Reading the interface of a minibinder against a phage P2 protein

The starting design is an 80-residue minibinder that rests three helices against its target, the uncharacterized 10.2 kDa protein in the GpA 5' region of Escherichia phage P2.

Target sequence: MSIRIEIGERYVVTSDSFQFILHEKKRAESGKNAGQEWLAVVGYYPKLSQLVSGLMHHDILTGSAKSFADLNVQVEQLSKRCSEAFGSYGR

Starting design: SPELEKEVAALLKEGSELLEQFKAAMKDPGKRREAKKILIKILKVLIKLIKKVKDKKKKAMYTKLLKLAGGTFYALFIAQ

Folding the sequences together gives this model.
């Protein structure tokens, strides 16, 4: 019953019985688990549209854009990745 | 016009400074009210840019960013 939708290389969407779950892929850089990947929860959303808004906010707040021009590039790239991910899934 | 170009450059510099301030404020839960005020200033800068630029592509870009910032404002400060 679970869904798994990858948005670019950084994000994964899953669901439970009640909501959509946005994850960010994390990777251990050192220690005994170096190279292991896990999913860190970014947020829980009752609707997919709210998840997309939360994803946009998270990506902007954690990103490196320092100007409106850089921000526009970041937003366009993320929007394209979302369209590709959800366009193939939710047809 | 050179004067209009100076005004646009100043707005873009202000916008970049506000964007960094907004990101910093949003990382501190105690600065939520401050982040809200900064986002309002960003909205105002985007509105001024849209009015002043003539390049259709730049105007469309700032309009898209204004819609994003408005949606962010609603999601973070109104819907709660």
């Amino acid at each position: 019953m679970s869904i798994r939708i990858e948005i670019g290389e950084r994000y994964v969407v899953t669901s439970d019985s009640f909501q959509f779950i946005l994850h960010e892929k994390k990777r251990a850089e050192s220690g005994k688990n170096a190279g292991q990947e896990w999913l860190a929860v970014v947020g829980y959303y009752p609707k997919l549209s709210q998840l997309v808004s939360g994803l946009m906010h998270h990506d902007i707040l954690t990103g490196s854009a320092k100007s409106f021009a850089d921000l526009n590039v970041q937003v366009e790239q993320l929007s394209k990745r979302c369209s590709e991910a959800f366009g193939s899934y939710g047809r | 016009s050179p004067e209009l170009e100076k005004e646009v450059a100043a707005l873009l510099k202000e916008g970049s400074e506000l964007l960094e301030q907004f990101k910093a404020a949003m990382k501190d839960p105690g600065k939520r009210r401050e982040a809200k005020k900064i986002l309002i200033k960003i909205l105002k800068v985007l509105i001024k840019l849209i009015k002043k630029v003539k390049d259709k592509k730049k105007k469309a870009m700032y309009t898209k960013l204004l819609k994003l910032a408005g949606g962010t404002f609603y999601a973070l400060f109104i819907a709660q």

The binder's first helix lies along the target's Ile60, Leu61 and the loop that follows them. Its second helix gathers nonpolar side chains around target Phe68, and its third reaches from target His57 to Glu76. All structures and binding changes here are computed by a model, not measured. Mutations always refer to the binder.

Q: Does Leu19Met weaken or strengthen the binder's grip?

A: Neither; the predicted grip is essentially unchanged. In the first helix, leucine touches target Lys66, whereas the flexible methionine reaches Ala65, Ser67, Phe68 and Leu71. Binder Lys23 meanwhile loses a hydrogen bond to the target backbone. The wider reach brings no net benefit, so leucine stays.

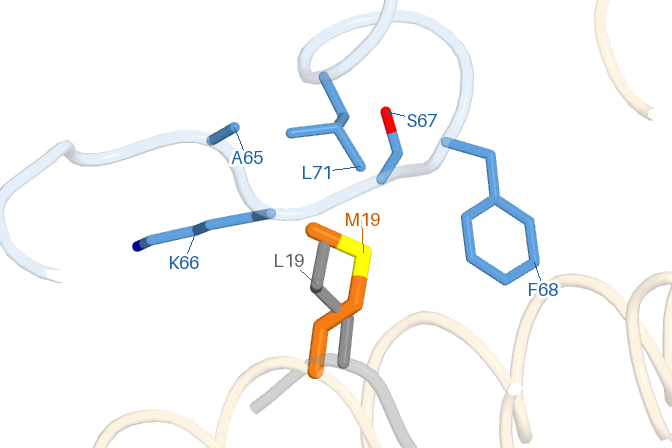
Leu19Met beside target Ala65 to Phe68 and Leu71, with the old side chain gray, the new one orange and target residues blue. Only one of the repeated predictions is pictured each time, with dashes for its possible hydrogen bonds; the text follows the consensus of the predictions, so the two can differ.

Q: Is binding gained or reduced with Met61Ile?

A: Neither; predicted binding is about the same. Both nonpolar side chains rest against target Asn72 from the third helix, so either seems adequate. Methionine is retained.

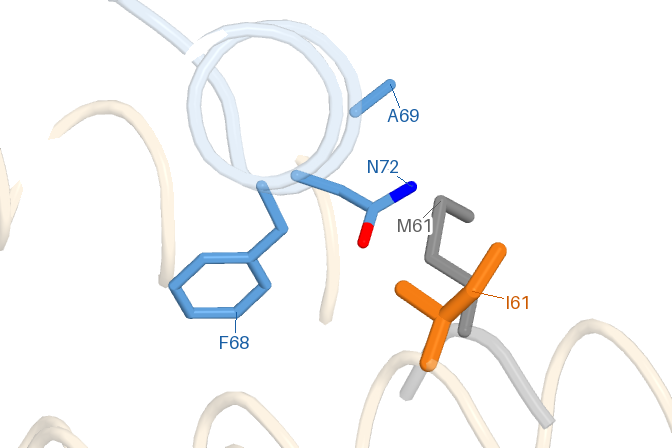
Met61Ile with target Phe68, Ala69 and Asn72.

Q: Would Ser16Glu give me a better binder?

A: No, an equivalent one is predicted. This first-helix serine hydrogen-bonds to the backbone of target Lys66. Glutamate trades that bond for contact with neighbouring Ser67, and it is not adopted.

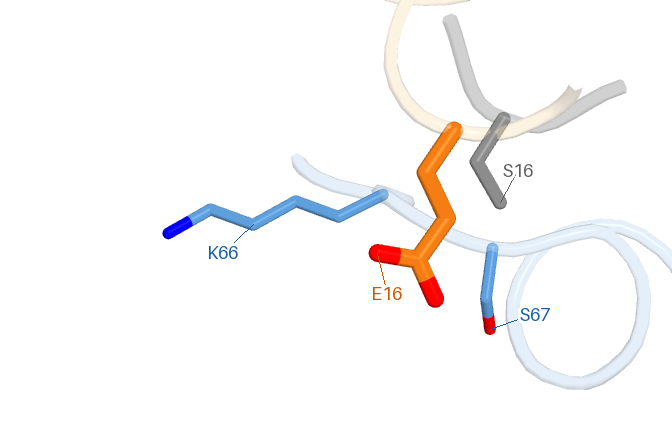
Ser16Glu with target Lys66 and Ser67.

Q: Does Lys23Leu disrupt association with the target?

A: No, association is predicted to improve. Lysine, in the first helix, touches target Ile60 and hydrogen-bonds to the backbone of Ile60, Gly63 and Ala65. Leucine gives up those bonds and settles against target Leu61, which binder Leu76 now also meets, although binder Thr72 loses hold of target His57. Burying a charge is costly, so a nonpolar side chain probably suits this patch better. The variant becomes the best design so far.

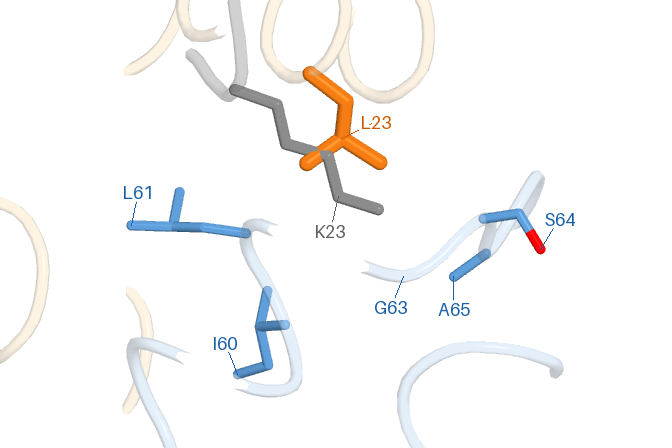
Lys23Leu with target Ile60, Leu61 and Gly63 to Ala65.

Q: Is the Leu65Met variant worse at binding than the best design so far?

A: Yes, far worse in the prediction. From the third helix, leucine presses on target Phe68 and Leu71. With methionine, the binder cannot be placed reliably, so its new contacts are unknown. Leucine's branched shape may matter as much as its oily character, and it stays.

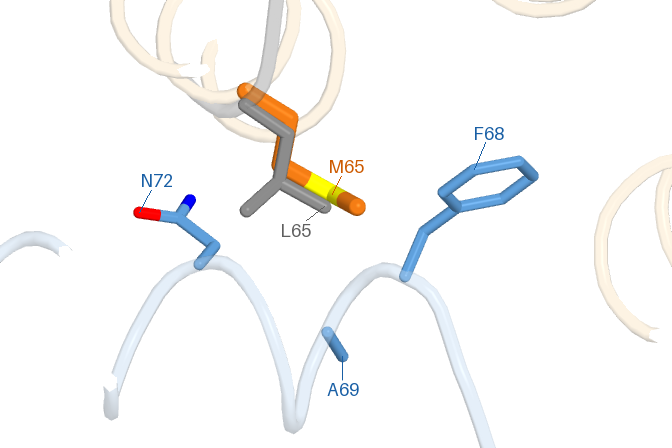
Leu65Met with target Phe68, Ala69 and Asn72.

Q: Do Glu20Val, Ala69Leu and Ala75Glu together weaken or strengthen the grip?

A: They strengthen the predicted grip. In the first helix, Val20 still touches target Lys66 but lacks glutamate's salt bridge. In the third, Leu69 reaches target Leu71 where alanine had no lasting contact, while Glu75, like alanine, only grazes target His57. Binder Thr72 regains its hold on target His57 and also meets Leu61. Added nonpolar packing is a plausible cause, but no single mutation can take the credit. All three are carried forward.

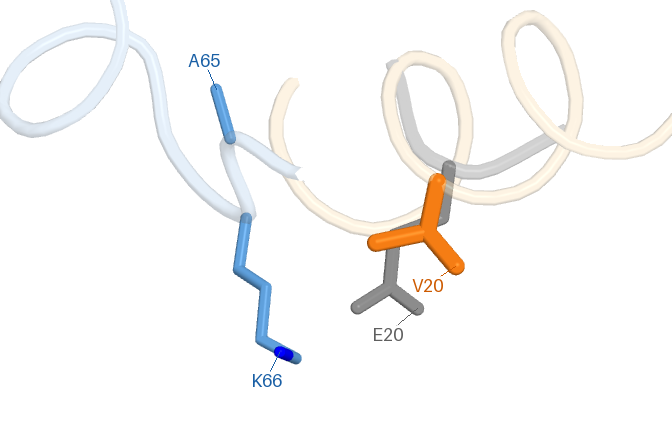
Glu20Val with target Ala65 and Lys66.

Q: Is binding gained or reduced with Leu12Met?

A: Neither; computed binding hardly moves. This first-helix leucine only brushes target Phe68, and methionine makes no consistent contact, so little seems to be at stake. Leucine remains.

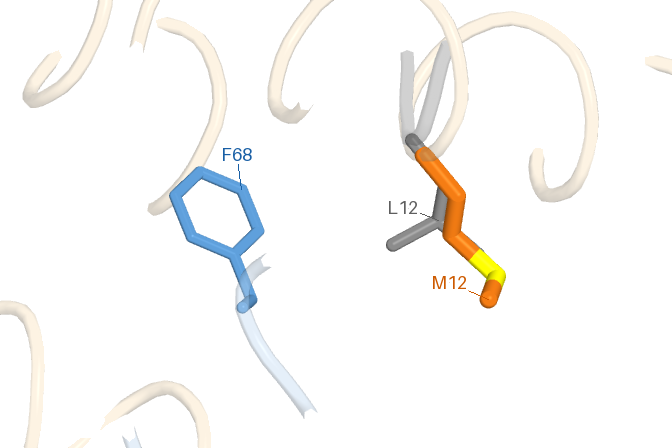
Leu12Met with target Phe68.

Q: Would ordering Lys41Glu give me a better binder than I have now?

A: No, an equivalent binder is expected. Neither side chain engages the target from this second-helix position, which probably explains why reversing the charge matters so little. The mutation is set aside.

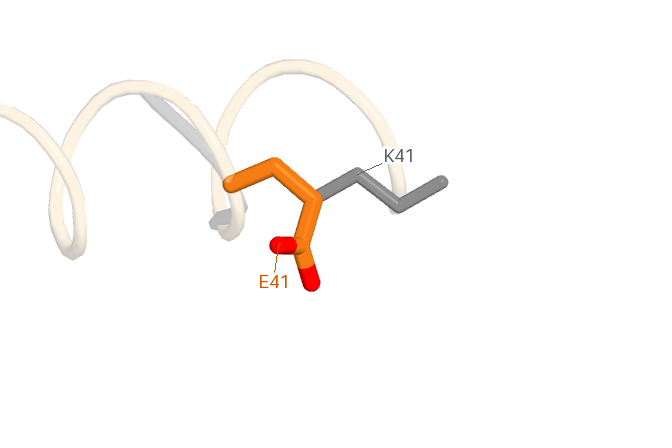
Lys41Glu, with no target residue near enough to be drawn.

Q: Do Gly15Trp, Met26Val and Leu49Met together disrupt association?

A: Yes, modelled association is severely disrupted. Beforehand, Gly15 in the first helix skims target Phe68, Met26 leans on target Leu61, and Leu49 in the second helix sits against target Phe68. Afterwards, no dependable binding arrangement emerges. Tryptophan may be too bulky for glycine's space, but the three effects cannot be separated, and none of the mutations is kept.

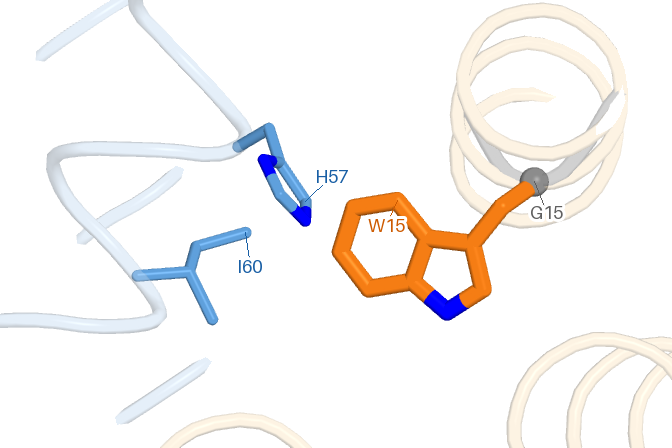
Gly15Trp with target His57 and Ile60.

Q: Is the Leu49His variant worse at binding than the best design so far?

A: Yes, it is predicted to be far worse. Histidine fails to keep leucine's contact with target Phe68, and nearby binder Val45 loses the same ring. A polar side chain probably spoils the nonpolar pocket that receives it. Leucine stays.

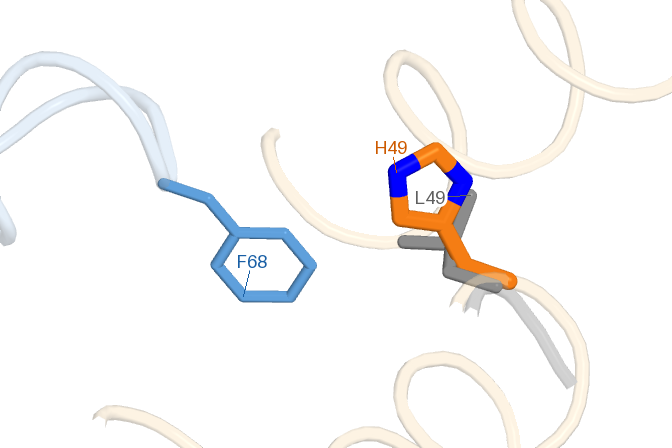
Leu49His with target Phe68.

Q: Does Glu75His weaken or strengthen the grip?

A: Neither; the modelled grip is much the same. Histidine lies against target His57, which glutamate only grazes, but binder Thr72 stops packing there. The two changes may offset each other, and glutamate remains.

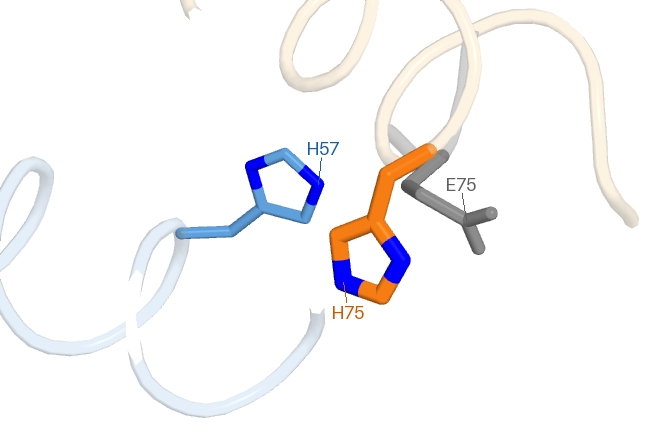
Glu75His with target His57.

Q: Is binding gained or reduced with Leu19Val?

A: Predicted binding is reduced. Leucine now touches target Ala65 and Ser67, while valine touches Ala65, Lys66, Phe68 and Leu71. Binder Leu69, however, loses target Leu71. The shorter side chain may make the helices settle less favorably, which would fit the earlier tolerance of the longer methionine. Leucine is kept.

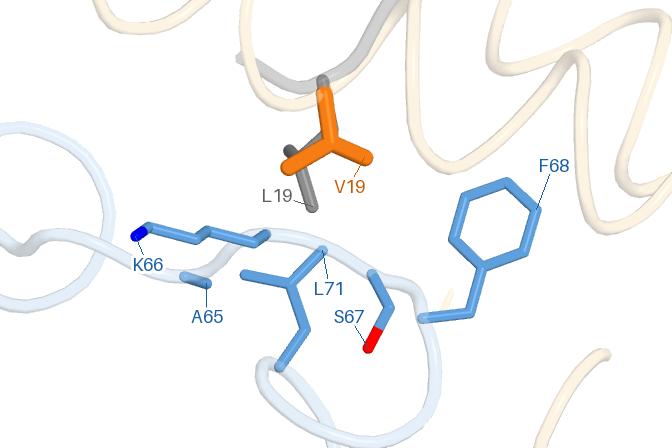
Leu19Val with target Ala65 to Phe68 and Leu71.

Q: Would Gly71Ser give me a better binder?

A: No, the prediction is for an equivalent one. Glycine, in the third helix, scarcely meets target His57, and serine adds a hydrogen bond to it. Binder Thr72 loses its packing against target His57 and Leu61, perhaps cancelling the gain. Glycine stays.

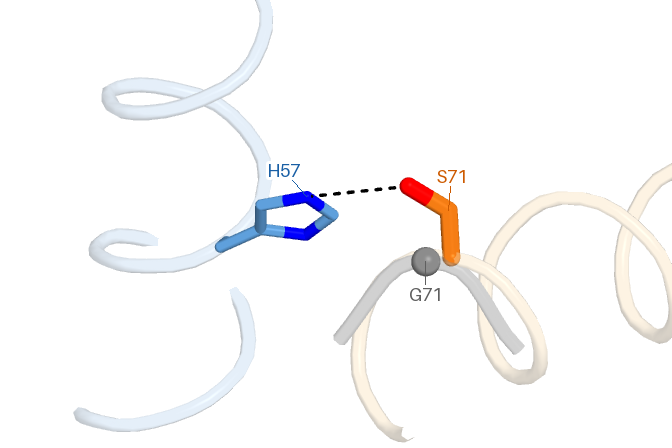
Gly71Ser with target His57.

Q: Does Thr72Ile disrupt association with the target?

A: No, predicted association is slightly promoted. This third-helix threonine hydrogen-bonds to target His57 and touches both it and Leu61. Isoleucine forfeits the bond, keeps both contacts and adds target Ile60, so it probably covers the nonpolar patch more fully. Hydrogen bonds also appear from binder Glu75 to target His57 and from binder Lys27 to the backbone of target Gly63. The mutation is carried forward.

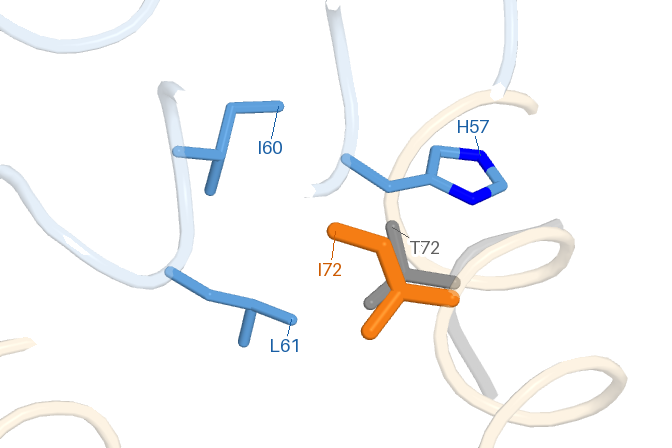
Thr72Ile with target His57, Ile60 and Leu61.

Q: Is the Ile72Asn variant worse at binding than the best design so far?

A: Yes, its computed binding is far worse. Asparagine leaves target His57, Ile60 and Leu61 and merely brushes Ser53 and Met56, while binder Phe22 loses target Leu61. Isoleucine and threonine both branch near the backbone and offer a methyl group to this patch. Asparagine does neither, which may explain the loss. Isoleucine stays.

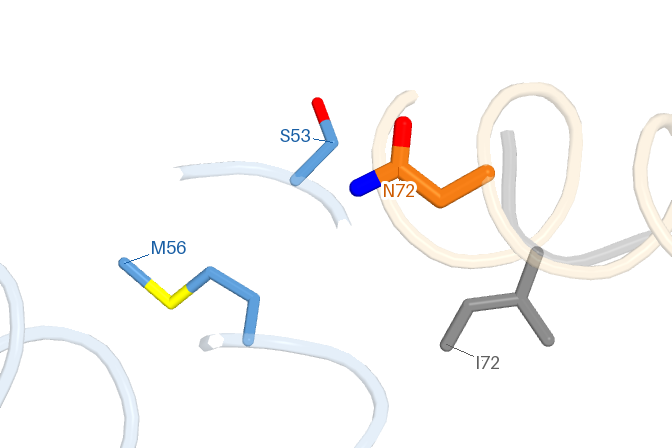
Ile72Asn with target Ser53 and Met56.

Q: Do Gly15Leu, Val20Glu and Glu75Ala together weaken or strengthen the grip?

A: They greatly weaken the predicted grip. Before the change, binder Gly15 lies just within reach of target Phe68, Val20 touches target Lys66, and Glu75 hydrogen-bonds to target His57. The variant has no trustworthy placement from which to read contacts. Two mutations restore starting residues, so crowding at position 15 is a reasonable suspect, though no trial isolates it. All three are dropped.

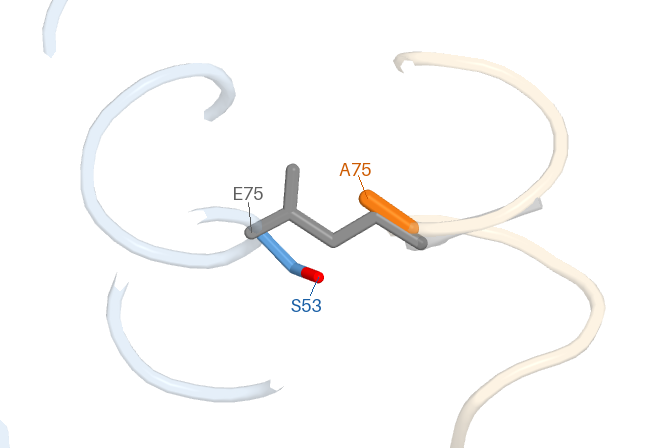
Glu75Ala with target Ser53.

Q: Is binding gained or reduced with Lys64Asn?

A: Neither; predicted binding is about level. From the third helix, lysine forms a hydrogen bond with target Asn72 and a salt bridge with Glu76, whereas asparagine only skims target Val75. The contacts do not explain why this costs so little, although competition from water often limits the worth of such bonds. Lysine is retained.

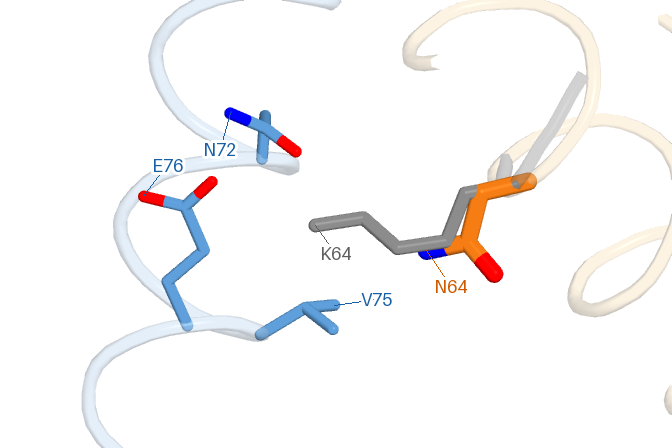
Lys64Asn with target Asn72, Val75 and Glu76.

The best design overall carries Glu20Val, Lys23Leu, Ala69Leu, Thr72Ile and Ala75Glu. It is predicted to bind far better than the starting design, and its interface is modelled with confidence.

Final design: SPELEKEVAALLKEGSELLVQFLAAMKDPGKRREAKKILIKILKVLIKLIKKVKDKKKKAMYTKLLKLLGGIFYELFIAQ

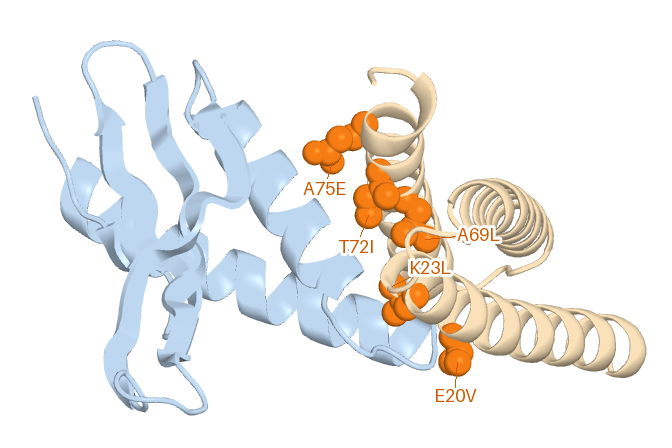
The whole final complex, with the target pale blue, the binder pale orange and side chains that differ from the start shown as orange spheres.

The predictions favor a binder that covers two nonpolar patches on this target. One, target Phe68 and Leu71, is met by binder Leu19, Ile42, Val45, Leu46, Leu49, Tyr62, Leu65 and Leu69, with leucine preferred over the alternatives tried at 49 and 65. The other, target Ile60 and Leu61 beside His57, is met by binder Phe22, Leu23, Met26, Leu68, Ile72 and Leu76. Here, branched nonpolar side chains at 23 and 72 are favored even at the price of hydrogen bonds.

Polar contacts from binder positions 16, 64, 71 and 75 appear more negotiable. The predictions advise against histidine at 49, asparagine at 72, methionine at 65 and the shorter valine at 19. Glycine is the cautious choice at 15, where larger residues appear only alongside other mutations. Above all, the predictions favor nonpolar side chains shaped to fit the two patches.